The starting design was a nanobody (VHH) that sat across a helix, a strand and neighbouring loops of its target, a bacterial RNA 2',3'-cyclic phosphodiesterase. Every structure and binding effect described here was predicted by computation, and none was measured.

Target sequence: MQPKAMNLQPEKAMPRLFIALPMPEEAQVALEPLCVGLPGVHWTPVDDFHLTLRFIGEVDHATFYEIGEFLSSVVAPPFELRLAGLGVFPPRGLPHTLWAGLEEGCHQHLMALRRRIERVLREAGVPPERRNFVPHVTLGRLTSASPEPRFAAWFARRALFRSIAFPVSAFNLYSSQLRPEGALHLLEASYDFVSGVMERA

Starting nanobody: QLQLVESGGGLVQAGGSLRLSCTASGSTINMGWFRQGPGKEREFVAVIYWGFRSPYYVDSVKGRFTISRDNAKNTLYLQMNSLKSEDTAVYYCAANNDPLNYLLNYWGKGTRVTVSS

Residues are numbered sequentially along each chain, without an antibody numbering scheme. The binder's Phe44, Val47, Tyr49, Phe52 and Tyr56 lay along the target helix spanning Glu148 to Arg157. Its Asn101, Tyr102 and Leu103 met the target strand at Ala84 to Leu86, while its Leu100 nestled against target Pro91, Trp99 and Val134. Binder Trp50, Phe34 and Trp107 touched the target loop residues Arg92, Ala159 and Leu160, respectively. This design served as the current lead until another outperformed it.

The first design combined Y56E and N101Q, and it underperformed the lead in silico by a wide margin. Tyr56 had covered target Ala152, Ala153 and Ala156, and Asn101 had hydrogen-bonded to the backbone of target Ala84 and Leu86. No reliable pose emerged for the variant. A charge beside the alanines or an overlong amide at the strand could each have been responsible.

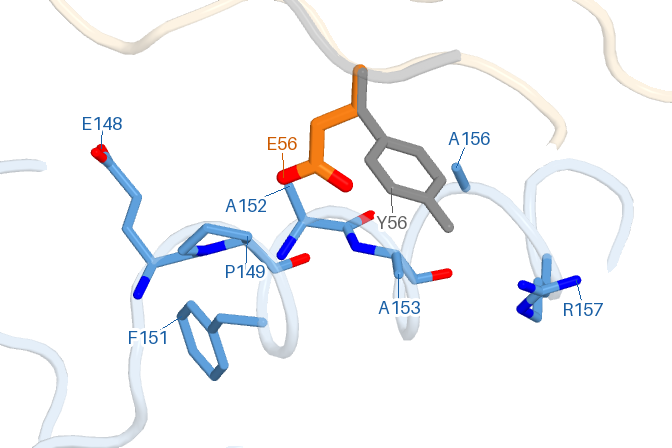
Y56E, overlaid on the earlier pose, with the old side chain in gray, the new in orange and target residues including Ala152, Ala153 and Ala156 in blue. The close-ups each come from a single predicted structure, whose polar contacts are dashed; the text counts only contacts that most of the models share.

With F52T alone, the design greatly underperformed in silico. The ring of Phe52 had rested against target Glu148, Phe151, Ala152 and Phe155, whereas the threonine variant could not be placed with confidence. A small polar side chain probably could not fill this partly aromatic patch.

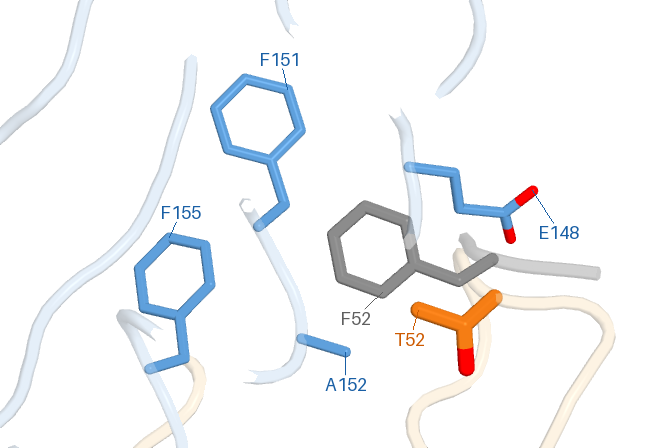
F52T beside target Glu148, Phe151, Ala152 and Phe155.

Pairing Y56F with L103Q gave a design that underperformed the current lead in silico. Phe56 kept target Ala152 but exchanged Ala153 and Ala156 for Pro149, while Gln103 lay on target Ala84 and Gly85 as leucine had. Either the altered helix coverage or a polar amide on a nonpolar surface may have been the cost.

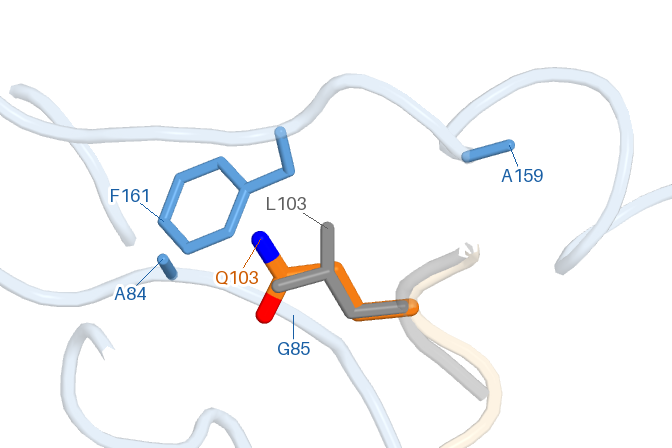
L103Q with target Ala84, Gly85, Ala159 and Phe161.

R53K performed about level with the lead in silico and was not carried forward. Arginine and lysine both hydrogen-bonded to target Glu148 through their backbone, so trading one long, positive side chain for another plausibly changed little.

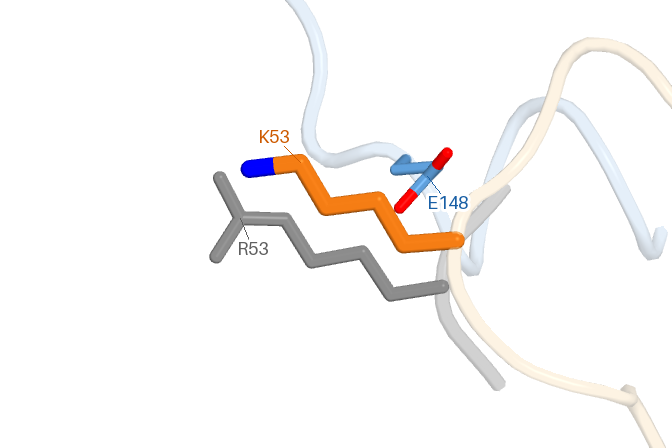
R53K next to target Glu148.

The L103F design underperformed in silico. Phenylalanine touched target Ala84 and Gly85 just as leucine had, so the contacts did not explain the result. A rigid ring may simply have fitted this stretch of strand less comfortably.

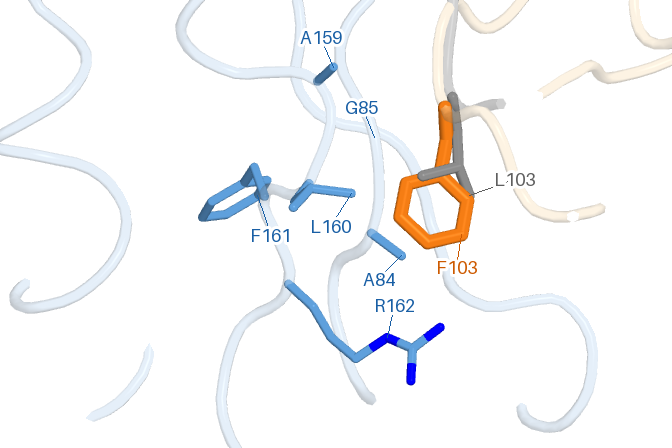
L103F among target Ala84, Gly85 and Ala159 to Arg162.

Next came N101M, which underperformed the current lead in silico. Methionine stayed against target Trp99 but gave up Gly85 and the hydrogen bonds to the Ala84 and Leu86 backbone. Elsewhere, binder Leu100 lost target Trp99, and binder Arg42 reached target Leu160. Exposed backbone groups need polar partners, and methionine was probably a poor replacement for an amide that can both donate and accept hydrogen bonds.

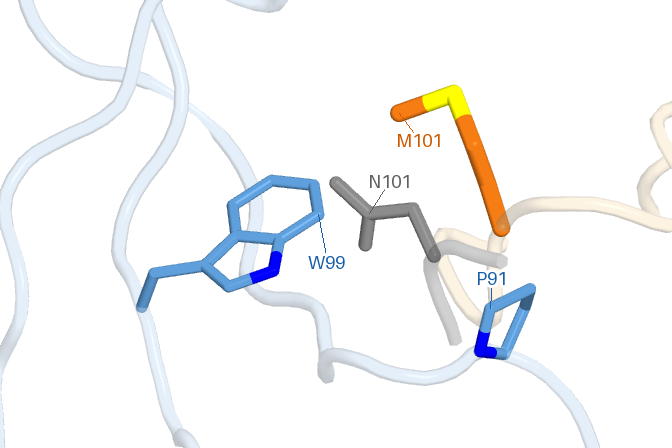
N101M near target Pro91 and Trp99, with the old binder overlaid on the new pose.

A design carrying W50Y and N101E underperformed heavily in silico. Trp50 had leaned on target Arg92 and Asn101 had bonded to the strand, but the variant's pose was too uncertain to read. Glutamate is longer than asparagine and normally cannot donate hydrogen bonds, which made it a plausible cause, although the smaller ring at position 50 could have contributed.

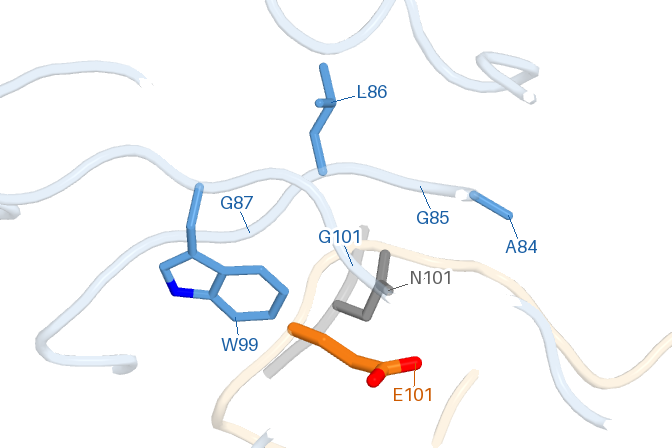
N101E with target Ala84 to Gly87, Trp99 and Gly101.

Y102F and L103Y together underperformed the lead in silico. Phe102 preserved the main-chain hydrogen bond with target Leu86 and the contact with Phe155, and Tyr103 still covered target Ala84 and Gly85. These unchanged contacts offered no explanation. The result echoed L103F, but removing the hydroxyl of Tyr102 might also have mattered.

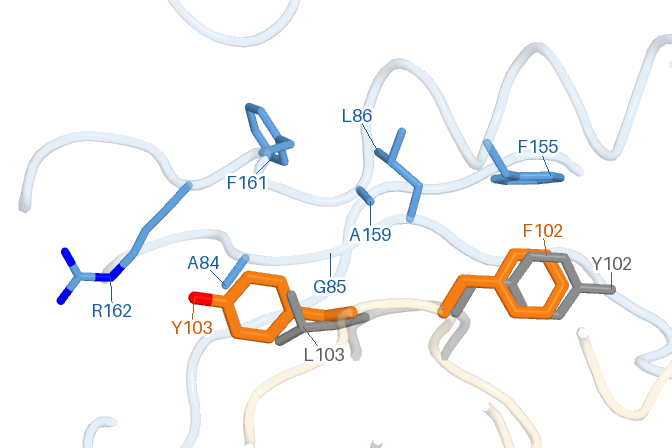
L103Y and Y102F with target residues including Ala84, Gly85, Leu86 and Phe155.

The design with R53S and P99Y outperformed the current lead in silico, and both substitutions were carried forward. Ser53 retained the backbone hydrogen bond to target Glu148 and added one from its side chain. Tyr99, like the proline before it, only grazed target Pro91. A short hydroxyl well placed for the carboxylate was the visible gain, though replacing proline could also have changed the binder loop's flexibility, and neither substitution was tested alone.

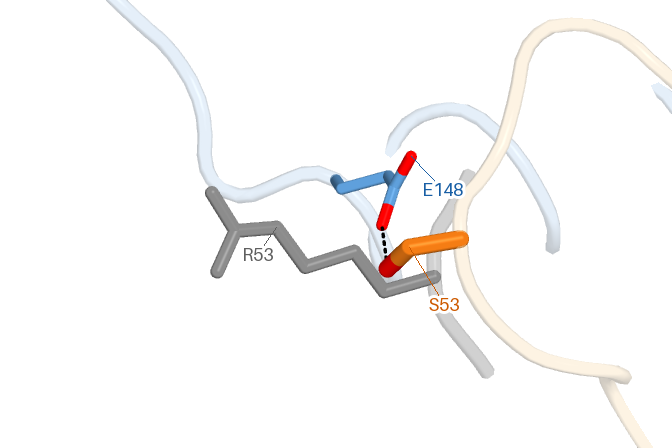
R53S beside target Glu148.

Y49L combined with N101T fell far behind, underperforming the new lead in silico. Tyr49 had pressed against target Phe155 and Ala156, whereas leucine merely brushed Ala152 and Phe155. Thr101 kept target Trp99 and the bond to the Leu86 backbone but lost Ala84 and Gly85, and binder Leu103 parted from target Leu160. Loosening the helix and strand contacts at once may account for the size of the drop.

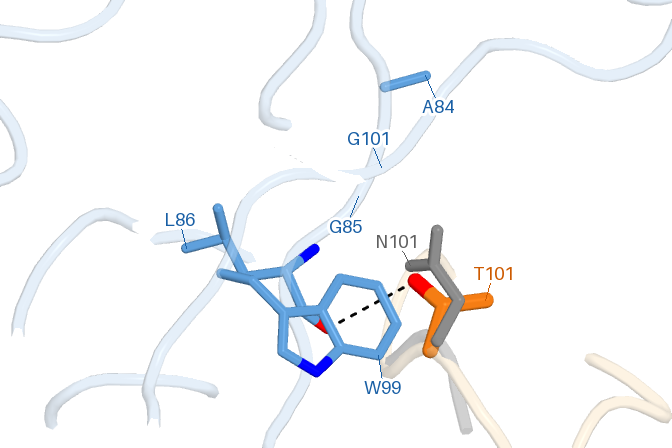
N101T with target Ala84, Gly85, Leu86, Trp99 and Gly101.

On its own, Y56I outperformed the lead in silico and was retained. In that lead, Tyr56 had touched target Ala152 and Ala153. Isoleucine held both and also reached Pro149, although binder Val47 eased away from target Ala156. A compact, branched hydrocarbon seemed well suited to a helix face made of proline and alanines.

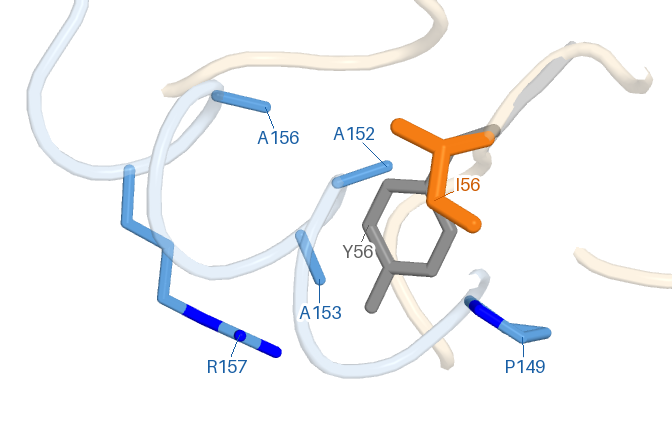
Y56I along target Pro149, Ala152, Ala153, Ala156 and Arg157.

When V47A and Y102V were introduced, the design underperformed sharply in silico. Val47 had only skimmed target Ala156, and alanine made no lasting contact. Val102 kept the main-chain bond with target Leu86 and lay against Leu86 and Phe155. Elsewhere, binder Tyr49 lost its packing and hydrogen bond with target Ala156, and binder Phe44 slid from target Arg157 to Ala159. New contacts, including a hydrogen bond from binder Asn105 to target Glu104, apparently did not compensate. Either smaller side chain may have withdrawn support from its neighbours.

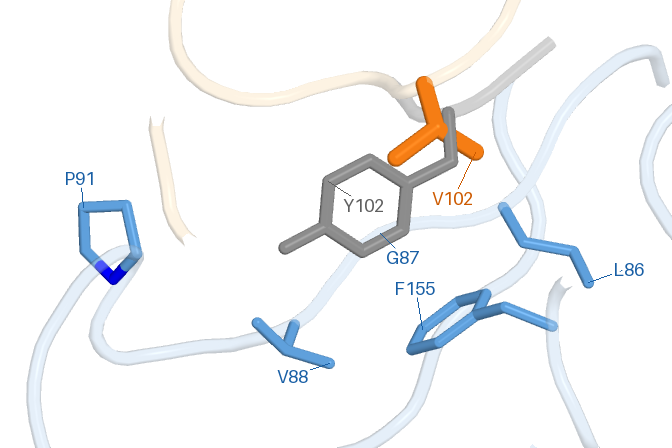
Y102V with target Leu86, Gly87, Val88, Pro91 and Phe155.

L104Y produced a design that underperformed the current lead in silico by a large margin. Leucine had rested on target Ala159. Tyrosine touched Ala156 as well, and the binder's pose shifted. Binder Ile29, Phe34 and Arg42 picked up contacts, but Tyr49 lost its hold on target Phe155 and Ala156. The bulkier ring probably displaced the binder, a reminder that a residue can gain contacts at the expense of the wider interface.

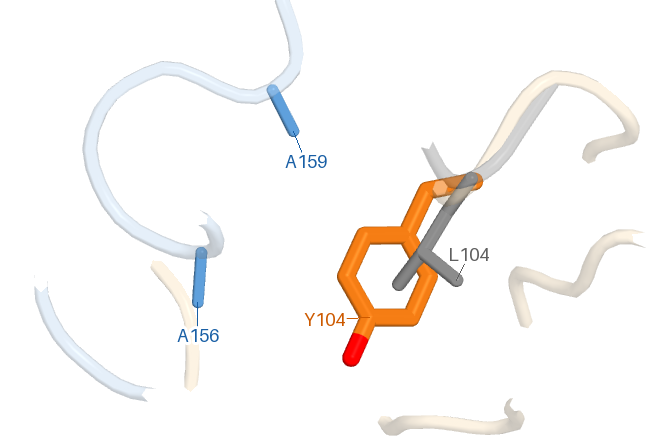
L104Y near target Ala156 and Ala159, with the old binder overlaid on the new pose.

W50R, together with the reversion I56Y, underperformed in silico. Trp50 had lain against target Pro91 and Arg92, while arginine found no stable partner, perhaps being ill suited to a neighbour of like charge. Tyr56 traded target Pro149 for Ala156 and a hydrogen bond to Arg157. Because tyrosine had already trailed isoleucine there, the separate cost of W50R remained unknown.

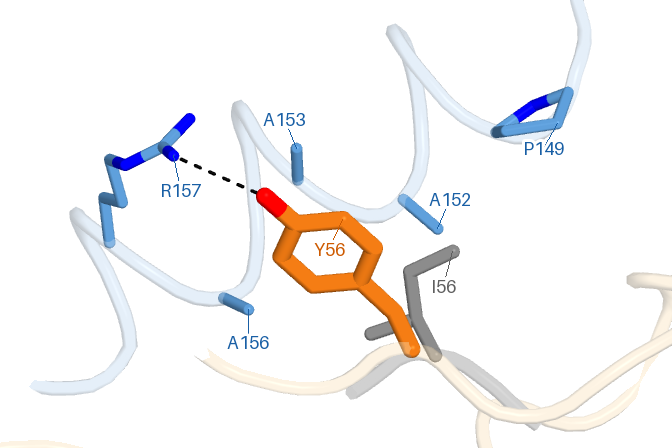
I56Y with target Pro149, Ala152, Ala153, Ala156 and Arg157.

A related design, W50L with I56Y, also underperformed the lead in silico. Leucine likewise failed to stay on the target loop, suggesting that this contact depended on tryptophan's broad ring. Here Tyr56 touched target Pro149, Ala152 and Ala153, the same partners as isoleucine, though not necessarily with the same fit. Again, the two effects could not be separated.

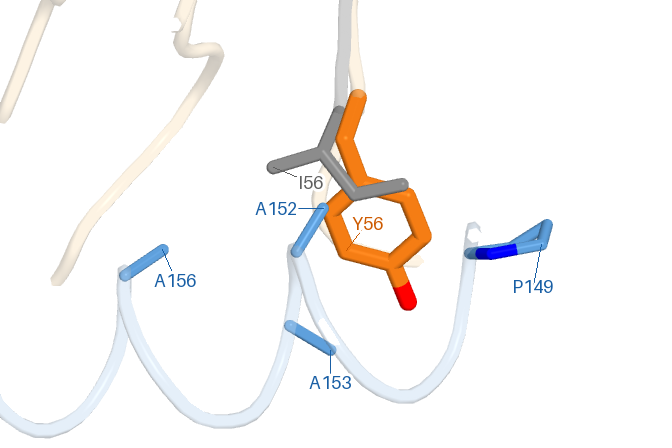
I56Y beside target Pro149, Ala152, Ala153 and Ala156.

The single substitution L100M underperformed in silico. Methionine kept leucine's contacts with target Pro91, Trp99 and Val134 and added Phe89, but binder Phe52 lost target Phe155. That loss, or the cost of ordering a more flexible side chain, may have outweighed the extra reach.

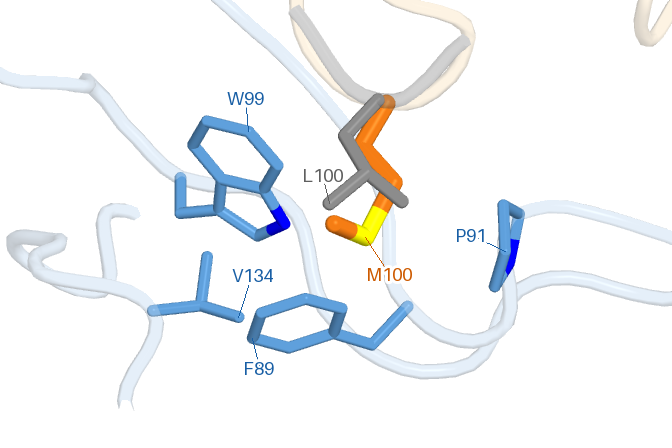
L100M among target Phe89, Pro91, Trp99 and Val134.

With I29Y and G51N, the design outperformed the current lead in silico and replaced it. Position 29 had no persistent target contact before or after. Gly51 had hardly met target Pro91 and Glu148, whereas asparagine hydrogen-bonded to the Pro91 backbone. Binder Val47 also regained target Ala156, and binder Tyr49 added target Ala152. The new bond offered the most direct explanation, but an indirect contribution from Tyr29 could not be excluded.

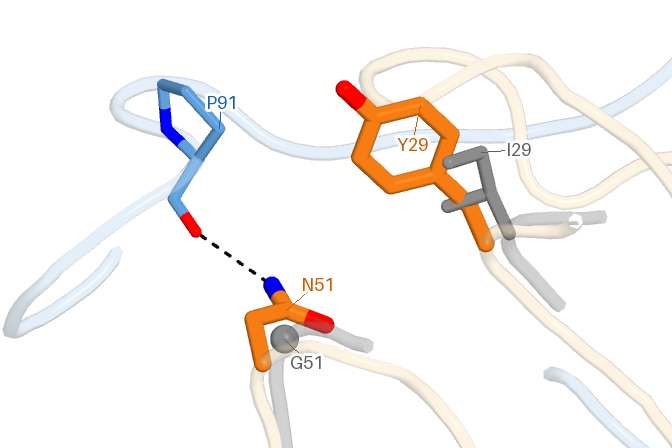
G51N and I29Y with target Pro91.

That design was the best overall. It carried I29Y, G51N, R53S, Y56I and P99Y, had a confidently predicted interface, and far outperformed the starting nanobody in silico.

Final nanobody: QLQLVESGGGLVQAGGSLRLSCTASGSTYNMGWFRQGPGKEREFVAVIYWNFSSPIYVDSVKGRFTISRDNAKNTLYLQMNSLKSEDTAVYYCAANNDYLNYLLNYWGKGTRVTVSS

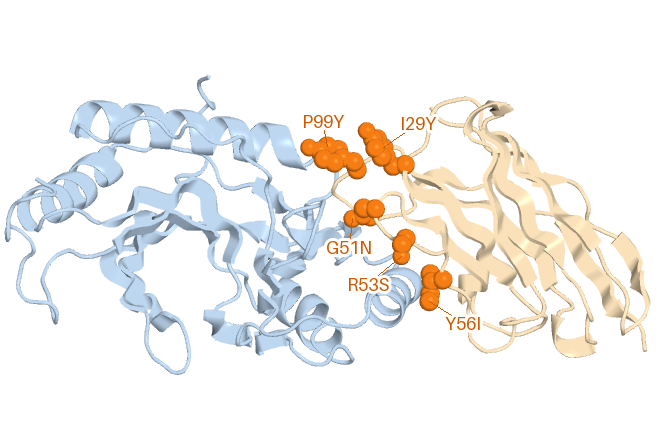
The whole final complex, with the target in pale blue, the binder in pale orange and side chains that differ from the start as orange spheres.

Along the target helix, the predictions favored close nonpolar packing: an aromatic ring at binder position 52 against target Phe151 and Phe155, and a branched isoleucine at 56 over target Pro149, Ala152 and Ala153. They also favored keeping binder Tyr49 seated on target Ala156, since designs that lost this contact underperformed badly. At the target strand, they preferred binder Asn101 for its bonds to the exposed backbone, Tyr102 paired main chain to main chain with target Leu86, and leucines at binder positions 100 and 103.

Near the target's Pro91 loop and the start of its helix, the preferred design kept Trp50 and placed short polar side chains at binder positions 51 and 53, bonded to target Pro91 and Glu148, although the evidence for all three came from paired substitutions. The predictions argued against shrinking binder Phe52, replacing Asn101, putting methionine at 100, or introducing aromatic rings at 103 or 104. Overall, they favored a binder that satisfied the target's exposed backbone and covered its nonpolar patches with side chains small enough to leave neighbouring contacts intact.